The target was a DUF228 domain-containing protein from Borreliella.

Target sequence: MGYPYKRGVKRVIQEAQDNQNHYEPHVEAGGGEDLYGICIDIDEFSKTATIVPITNNFEGYLVAKDSTVKTKDKLVFNKDGALEKVTGTPNKATINATALSDAKQISNEVYLVKVAVFGNKAMSRN

Starting binder: MRPPRSEEEARALVRRYPDLFELQIIRDQQGNRYAVITPRDPDSRGGLGALAVHPPNLIRIPYRR

Computed backbone of the complex, before any changes:
């Protein structure tokens, strides 16, 4: 699952089709230490994503890993770019977002959660 | 349908079509606030893209998979 719409994204190097010194940065779904930003729009005609930089604050709906995310949970973007609940000691966790709603299933395998994302504020503030 | 010209208009459109659209709010480092309407369905590939003015510091970059 590399489709980035409403997910965290990471940068990847895409080799050009002719395979001759033509490398371009691309994005795909991703998170953790590789988090580059949040994809809020896709233009499938040009195969281009629109990314909110991690330095910006964001409020809106993004993909959650599953239905376990609840309002006020502290969240991180996982390796698939989905938001999941932080577990373990809060002072040691990297926090990307706070849930503003419970996760809601909108289709067979897709969950959305309303979140607040705080730019470059990766540490818990218990 | 034309892009909304204000956050209030954006909220009204999302309220009218809540199954189709979501409201996204972006605040840049200068504190400027932007409202964007995006298709709700993450699997939407069918031309309902964002209907609002993109903030000037958003990144446009190719994607894969």
């Amino acid at each position: 699952m590399g489709y980035p719409y409403k997910r965290g994204v990471k940068r990847v190097i895409q080799e050009a089709q002719d395979n001759q010194n033509h490398y371009e940065p691309h994005v795909e779904a991703g998170g953790g230490e590789d988090l580059y930003g949040i994809c809020i729009d896709i233009d499938e005609f040009s195969k281009t994503a629109t990314i909110v930089p991690i330095t910006n604050n964001f409020e809106g709906y993004l993909v959650a890993k599953d239905s376990t995310v609840k309002t006020k949970d502290k969240l991180v973007f996982n390796k698939d770019g989905a938001l999941e609940k932080v577990t373990g000691t809060p002072n040691k966790a990297t926090i990307n977002a706070t849930a503003l709603s419970d996760a809601k299933q909108i289709s067979n395998e897709v969950y959305l959660v309303k979140v607040a994302v705080f730019g470059n504020k990766a540490m818990s503030r218990n | 349908m034309r892009p909304p010209r204000s956050e209030e208009e954006a909220r009204a459109l999302v309220r009218r079509y809540p199954d189709l659209f979501e409201l996204q709010i972006i605040r840049d480092q200068q504190g400027n606030r932007y409202a964007v309407i995006t298709p709700r369905d993450p699997d939407s590939r069918g031309g309902l893209g964002a209907l609002a003015v993109h903030p000037p510091n958003l990144i446009r970059i190719p994607y894969r998979r």

All structures and binding effects described here were predicted by computer, and none was measured in a laboratory.

The first trial made the binder edits E22L/I26A/R27K/R45Y. E22 had rested against target Y61, I26 against target V52 and N56, and R27 had shared a backbone hydrogen bond with target N57. In a loop, R45 had touched target Y3 and formed a salt bridge with target E44. The combination was predicted to weaken binding greatly, and the starting binder remained the parent sequence. No reliable bound structure emerged. Lost charge pairing and reduced packing were plausible causes, but no single edit could be blamed.

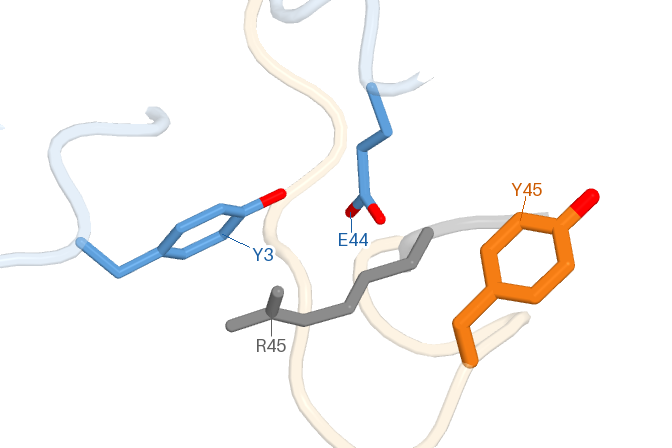
R45Y overlaid on the parent pose near target Y3 and E44, with the old side chain in gray, the new one in orange and target residues in blue. Each close-up shows one of several predicted models, with close polar atoms joined by dashes; the description keeps to bonds found in a majority of the models.

Trial 2 tested I25Q in the binder's first strand, where I25 had hydrogen-bonded to target E59, backbone to backbone. Predicted binding was essentially unchanged, and the edit was not kept. Glutamine preserved that bond and added packing against E59. Elsewhere, binder E22 gained a salt bridge to target K6, while binder R45 lost its own to target E44. Position 25 probably contributed mainly through its backbone.

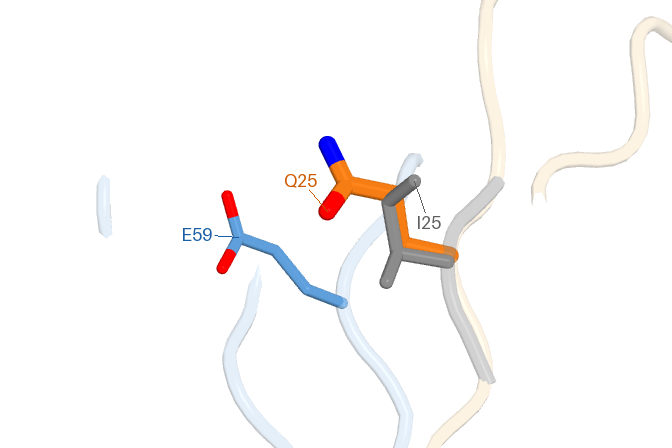
I25Q beside target E59.

Next came I59T, at a loop residue that had leaned on target Y36 and P53 and bonded to the backbone of target I51. This was predicted to strengthen binding, and it entered the parent sequence. Threonine kept the backbone bond but gave up the packing. Neighboring binder L58 gained contacts with target I40 and I51, and the salt bridges switched as in trial 2. The smaller side chain may have let L58 settle more closely against the target.

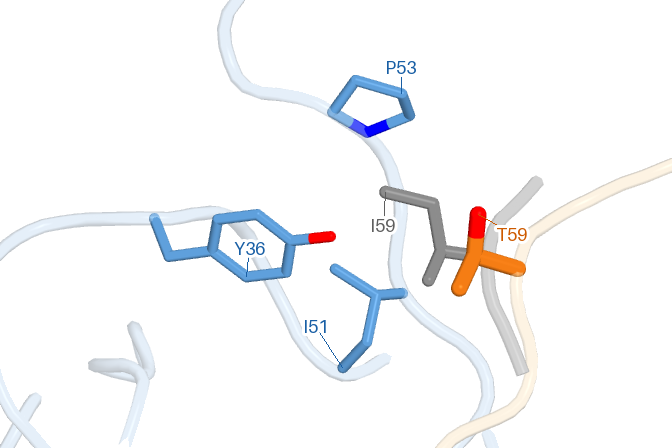
I59T with target Y36, I51 and P53.

In trial 4, P39A changed a second-strand proline whose backbone had hydrogen-bonded to target Y5 and K6. The prediction was weaker binding, so proline stayed. Alanine retained those bonds and added contact with Y5, although binder L58 lost touch with target I51. The local contacts did not explain the decline; perhaps proline's ring had helped hold the backbone in a useful shape.

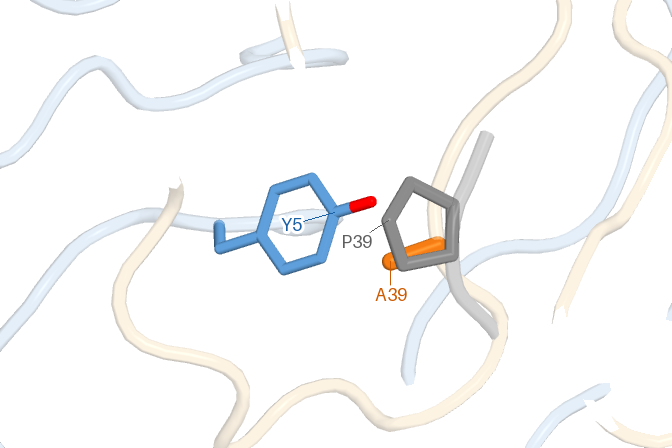
P39A next to target Y5.

Trial 5 combined I25F/L58F/R60K/Y63H. I25 had bonded to the backbone of target E59, L58 had nestled among target I40, T50, I51 and V52, and R60 had lain against target T50. Y63 had touched target Y3, P4, V27, I42, K47, T48 and A49, with hydrogen bonds to E44 and the K47 backbone. Predicted binding fell sharply, and the edits were dropped. The variant could not be placed with confidence. Crowding at 58 or a smaller ring at 63 might have contributed, but their effects could not be separated.

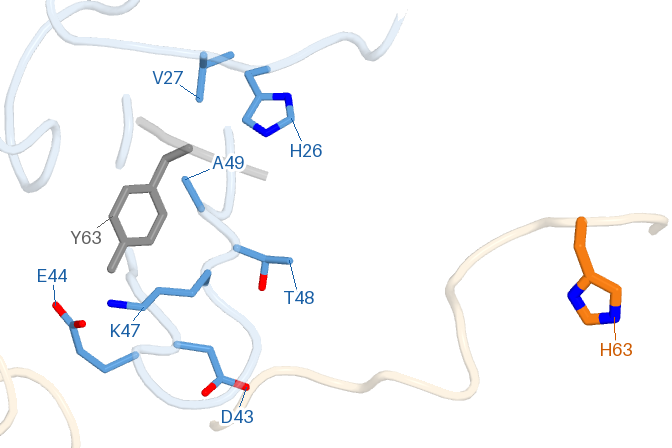
Y63H overlaid on the parent pose, with target H26, V27, D43, E44, K47, T48 and A49.

Another set, I26N/R27D/T38A/Y63L, followed. Besides Y63's broad contacts, it involved I26's packing against target V52 and N56, R27's backbone bond to target N57, and T38's hydrogen bond to target K6. The set was predicted to weaken binding severely and was discarded. Without a dependable complex, the cause stayed uncertain, though the edits had altered hydrophobic packing, charge and hydrogen bonding all at once.

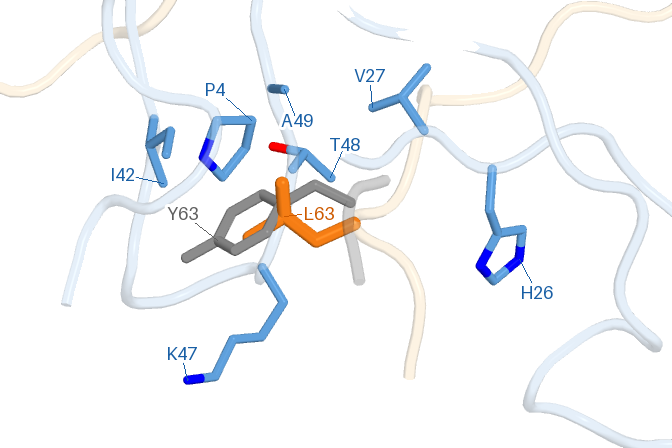
Y63L among target P4, H26, V27, I42, K47, T48 and A49.

Trial 7 made Y63Q alone, replacing the loop tyrosine that had reached from target Y3 and P4 across to target K47, T48 and A49. Much weaker binding was predicted, and the parent sequence kept Y63. The new contacts could not be established. Glutamine can form hydrogen bonds, but it probably could not replace the broad packing surface of an aromatic ring.

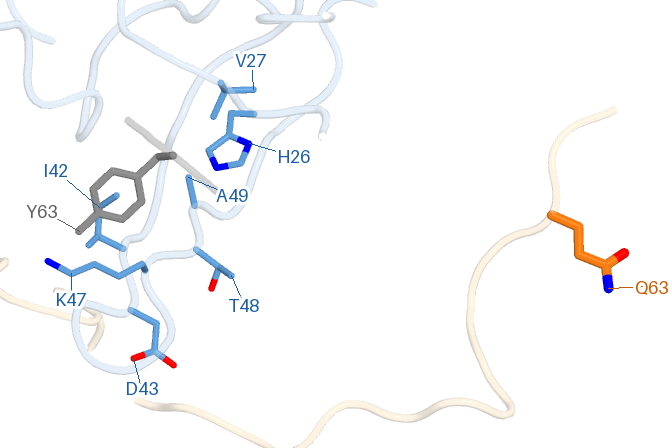
Y63Q overlaid on the parent pose, with target H26, V27, I42, D43, K47, T48 and A49.

In the binder's third strand, R60Y replaced the arginine lying against target T50. It was predicted to weaken binding substantially and was rejected. No trustworthy binding arrangement was found, and arginine's modest contact hardly explained so large an effect. A rigid ring may have fitted poorly where a flexible, charged chain had been.

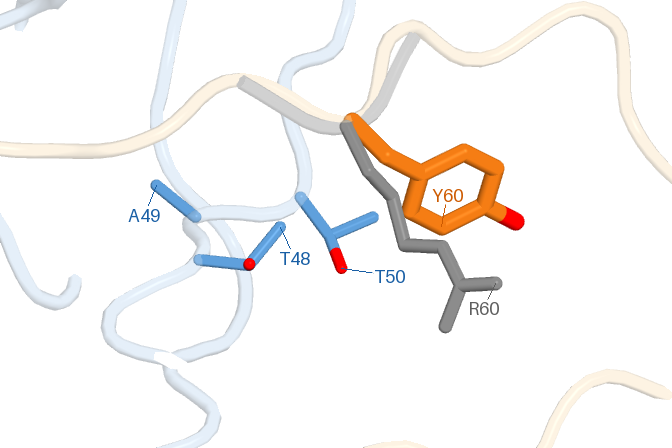
R60Y alongside target T48, A49 and T50.

Trial 9 tried Y63P. In addition to its side-chain packing, Y63 had made a backbone hydrogen bond with target K47. The edit brought a large predicted loss of binding and was set aside. The bound structure was unresolved, but proline lacks both an aromatic ring and a backbone NH, so it could have disrupted packing and backbone pairing together.

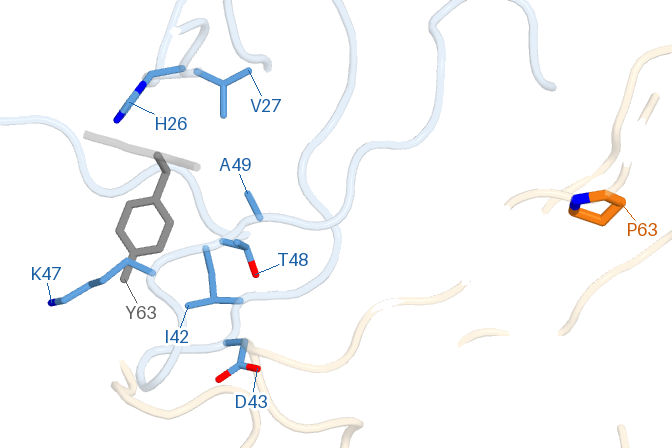
Y63P overlaid on the parent pose, with target H26, V27, I42, D43, K47, T48 and A49.

With E22I, trial 10 changed the first-strand glutamate that had paired with target K6 and touched target Y61. Binding was predicted to become far weaker, leaving the parent sequence as it was. The variant had no convincing placement on the target. A branched, hydrophobic side chain was probably a poor neighbor for the lysine's positive charge.

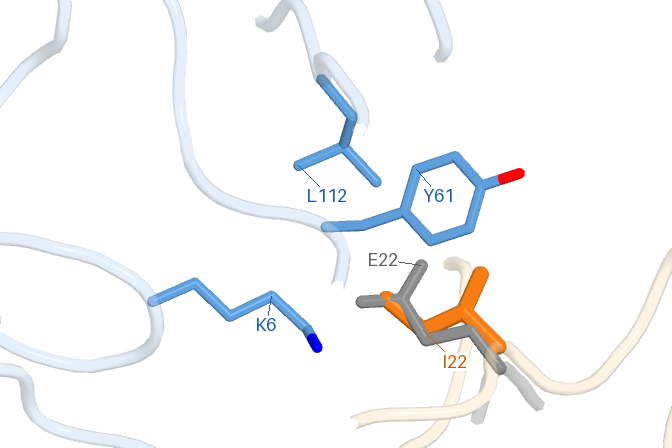
E22I overlaid on the parent pose, with target K6, Y61 and L112.

At the binder's C-terminus, R65Y replaced an arginine that had contacted target Y3 and formed a salt bridge with target E44. Predicted binding stayed about level, and the edit was not carried forward. Tyrosine lay against target G2, Y3 and P4. Binder R45 also gained contact with target Y3, while binder E22 lost its salt bridge to target K6. The added packing may have offset the lost charge pairing.

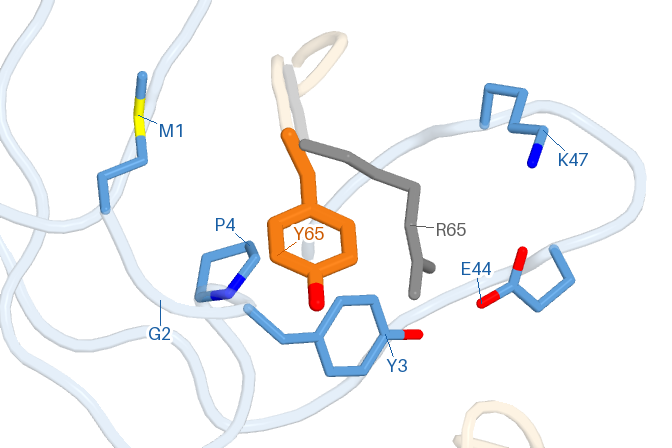
R65Y with target M1, G2, Y3, P4, E44 and K47.

Trial 12 introduced L58M at the loop leucine seated among target I40, T50, I51 and V52. This was predicted to weaken binding markedly, so leucine was retained. Methionine's contacts could not be read reliably. Both residues are hydrophobic, which suggested that this patch favored leucine's compact, branched shape over a longer, more flexible chain.

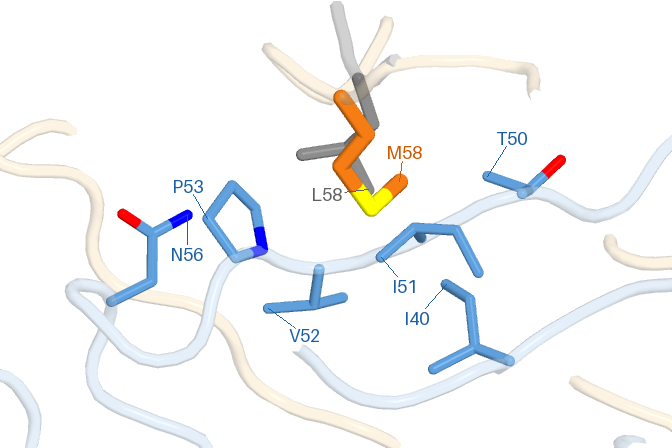
L58M among target I40, T50, I51, V52, P53 and N56.

I26V then shortened the first-strand isoleucine that had touched target V52 and N56. Predicted binding dropped steeply, and the edit was discarded. There was no credible complex to inspect. Valine is only one carbon smaller, so the interface may have depended on isoleucine's full reach. That would also fit the earlier sets containing I26A and I26N.

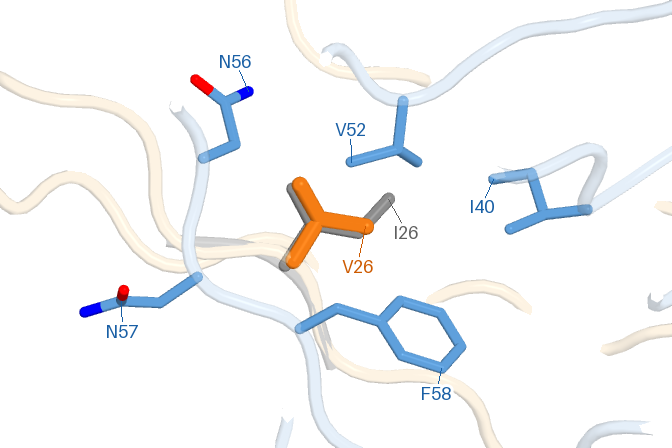
I26V near target I40, V52, N56, N57 and F58.

Trial 14 tested I61K in the third strand. I61 had sat against target P25, H26, V27 and I51 while bonding to the backbone of target A49. The edit was predicted to weaken binding greatly and was not adopted. Although the variant's position remained uncertain, the likely cost was putting a charge into a largely nonpolar patch.

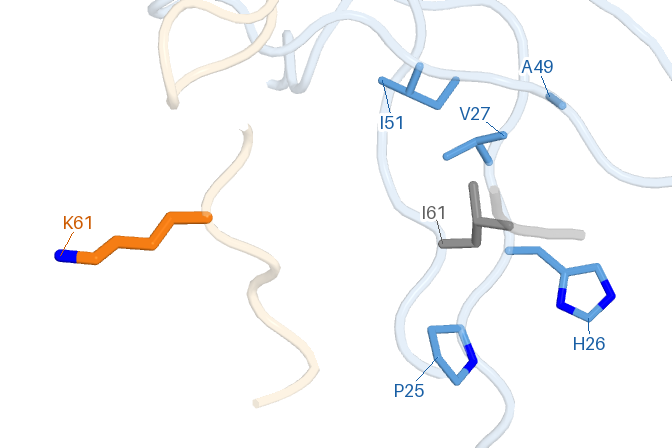
I61K overlaid on the parent pose, with target P25, H26, V27, A49 and I51.

With E22D, trial 15 returned to the glutamate that had paired with target K6 and touched target Y61. Binding was predicted to strengthen, and D22 joined T59 in the parent sequence. Aspartate kept both interactions, and binder R45 regained its salt bridge with target E44. The shorter acid may have held its charge near the lysine with less flexibility. The K6 salt bridge alone was an incomplete explanation, since it had appeared in trial 2 and vanished in trial 11 with little net effect.

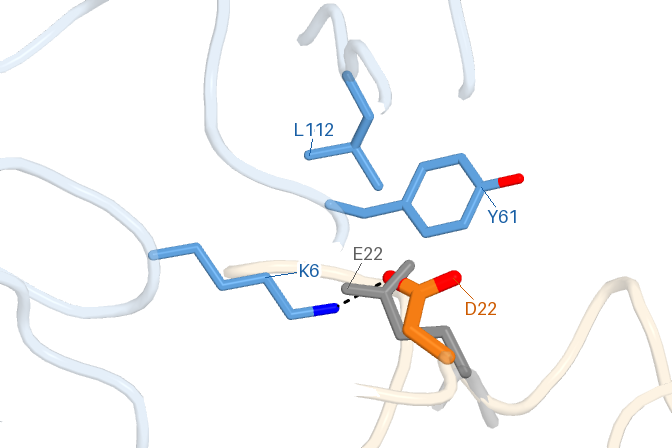
E22D with target K6, Y61 and L112.

G47A added a methyl group to a loop glycine that had only grazed target D41. It was predicted to weaken binding, so glycine stayed. Alanine made no consistent target contact. Binder H54 gained packing and a hydrogen bond with target D41, and binder D22 packed against target K6. However, binder R40 lost its backbone bond to target K6, and binder P42 and L58 lost contact with target V110 and I51, respectively. Restricting the loop's flexibility may have shifted the wider interface.

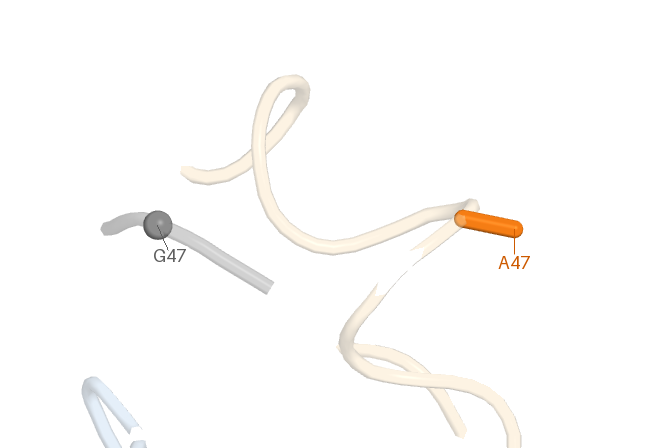
G47A with the parent binder overlaid on the new pose and no target residue close enough to draw.

Trial 17 combined F21L/Q24N/G49R/R65H. F21 and G49 had made no lasting target contact, and R65 now only brushed target M1 and G2. Q24 had touched target F58 and G60 and hydrogen-bonded to the backbone of target Y61. Together, the edits were predicted to strengthen binding, and all were kept. L21 still had no consistent contact, N24 retained only target F58, and H65 rested against target G2 and Y3. From its loop, R49 packed and formed salt bridges with target D41 and D43 and hydrogen-bonded to the backbone of target I42. Binder A50 also gained a backbone bond to target D41. Matching an arginine to this acidic patch was a plausible source of the gain, but no variant isolated it.

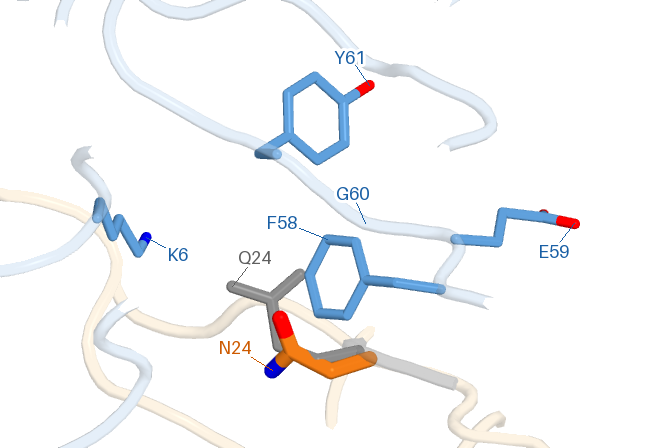
Q24N with target K6, F58, E59, G60 and Y61.

The best design overall carried F21L/E22D/Q24N/G49R/I59T/R65H. It was predicted to bind far more strongly than the starting binder, and its interface was modelled with confidence.

Final binder: MRPPRSEEEARALVRRYPDLLDLNIIRDQQGNRYAVITPRDPDSRGGLRALAVHPPNLTRIPYRH

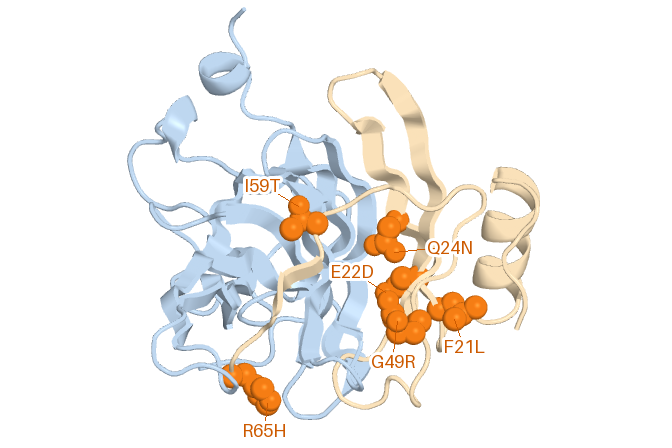
The whole final complex, with the target in pale blue, the binder in pale orange and side chains that differ from the start as orange spheres.

Against this target, the predictions favored backbone hydrogen bonding supported by closely fitted side chains. Binder residues 25 and 27 paired with target E59 and N57, while residues 59 and 61 to 64 paired with target I51, A49, V27 and K47. Along those binder stretches, the preferred side chains were isoleucine at 26, leucine at 58, arginine at 60, a hydrophobic residue such as isoleucine at 61, and tyrosine at 63. At 59, the smaller threonine did better than isoleucine.

Around that core, the predictions favored complementary charges: a short acid at binder position 22 facing target K6 and, more tentatively, arginine at binder position 49 facing target D41 and D43. Binder positions 25 and 65 tolerated the single edits tried there. The binder changes to avoid, by these predictions, were replacing P39 or G47 with alanine, making 22 hydrophobic, putting a ring at 60 or a charge at 61, and removing the tyrosine at 63. At 26 and 58, even chemically similar replacements carried a large predicted cost, suggesting that shape mattered as well as hydrophobicity.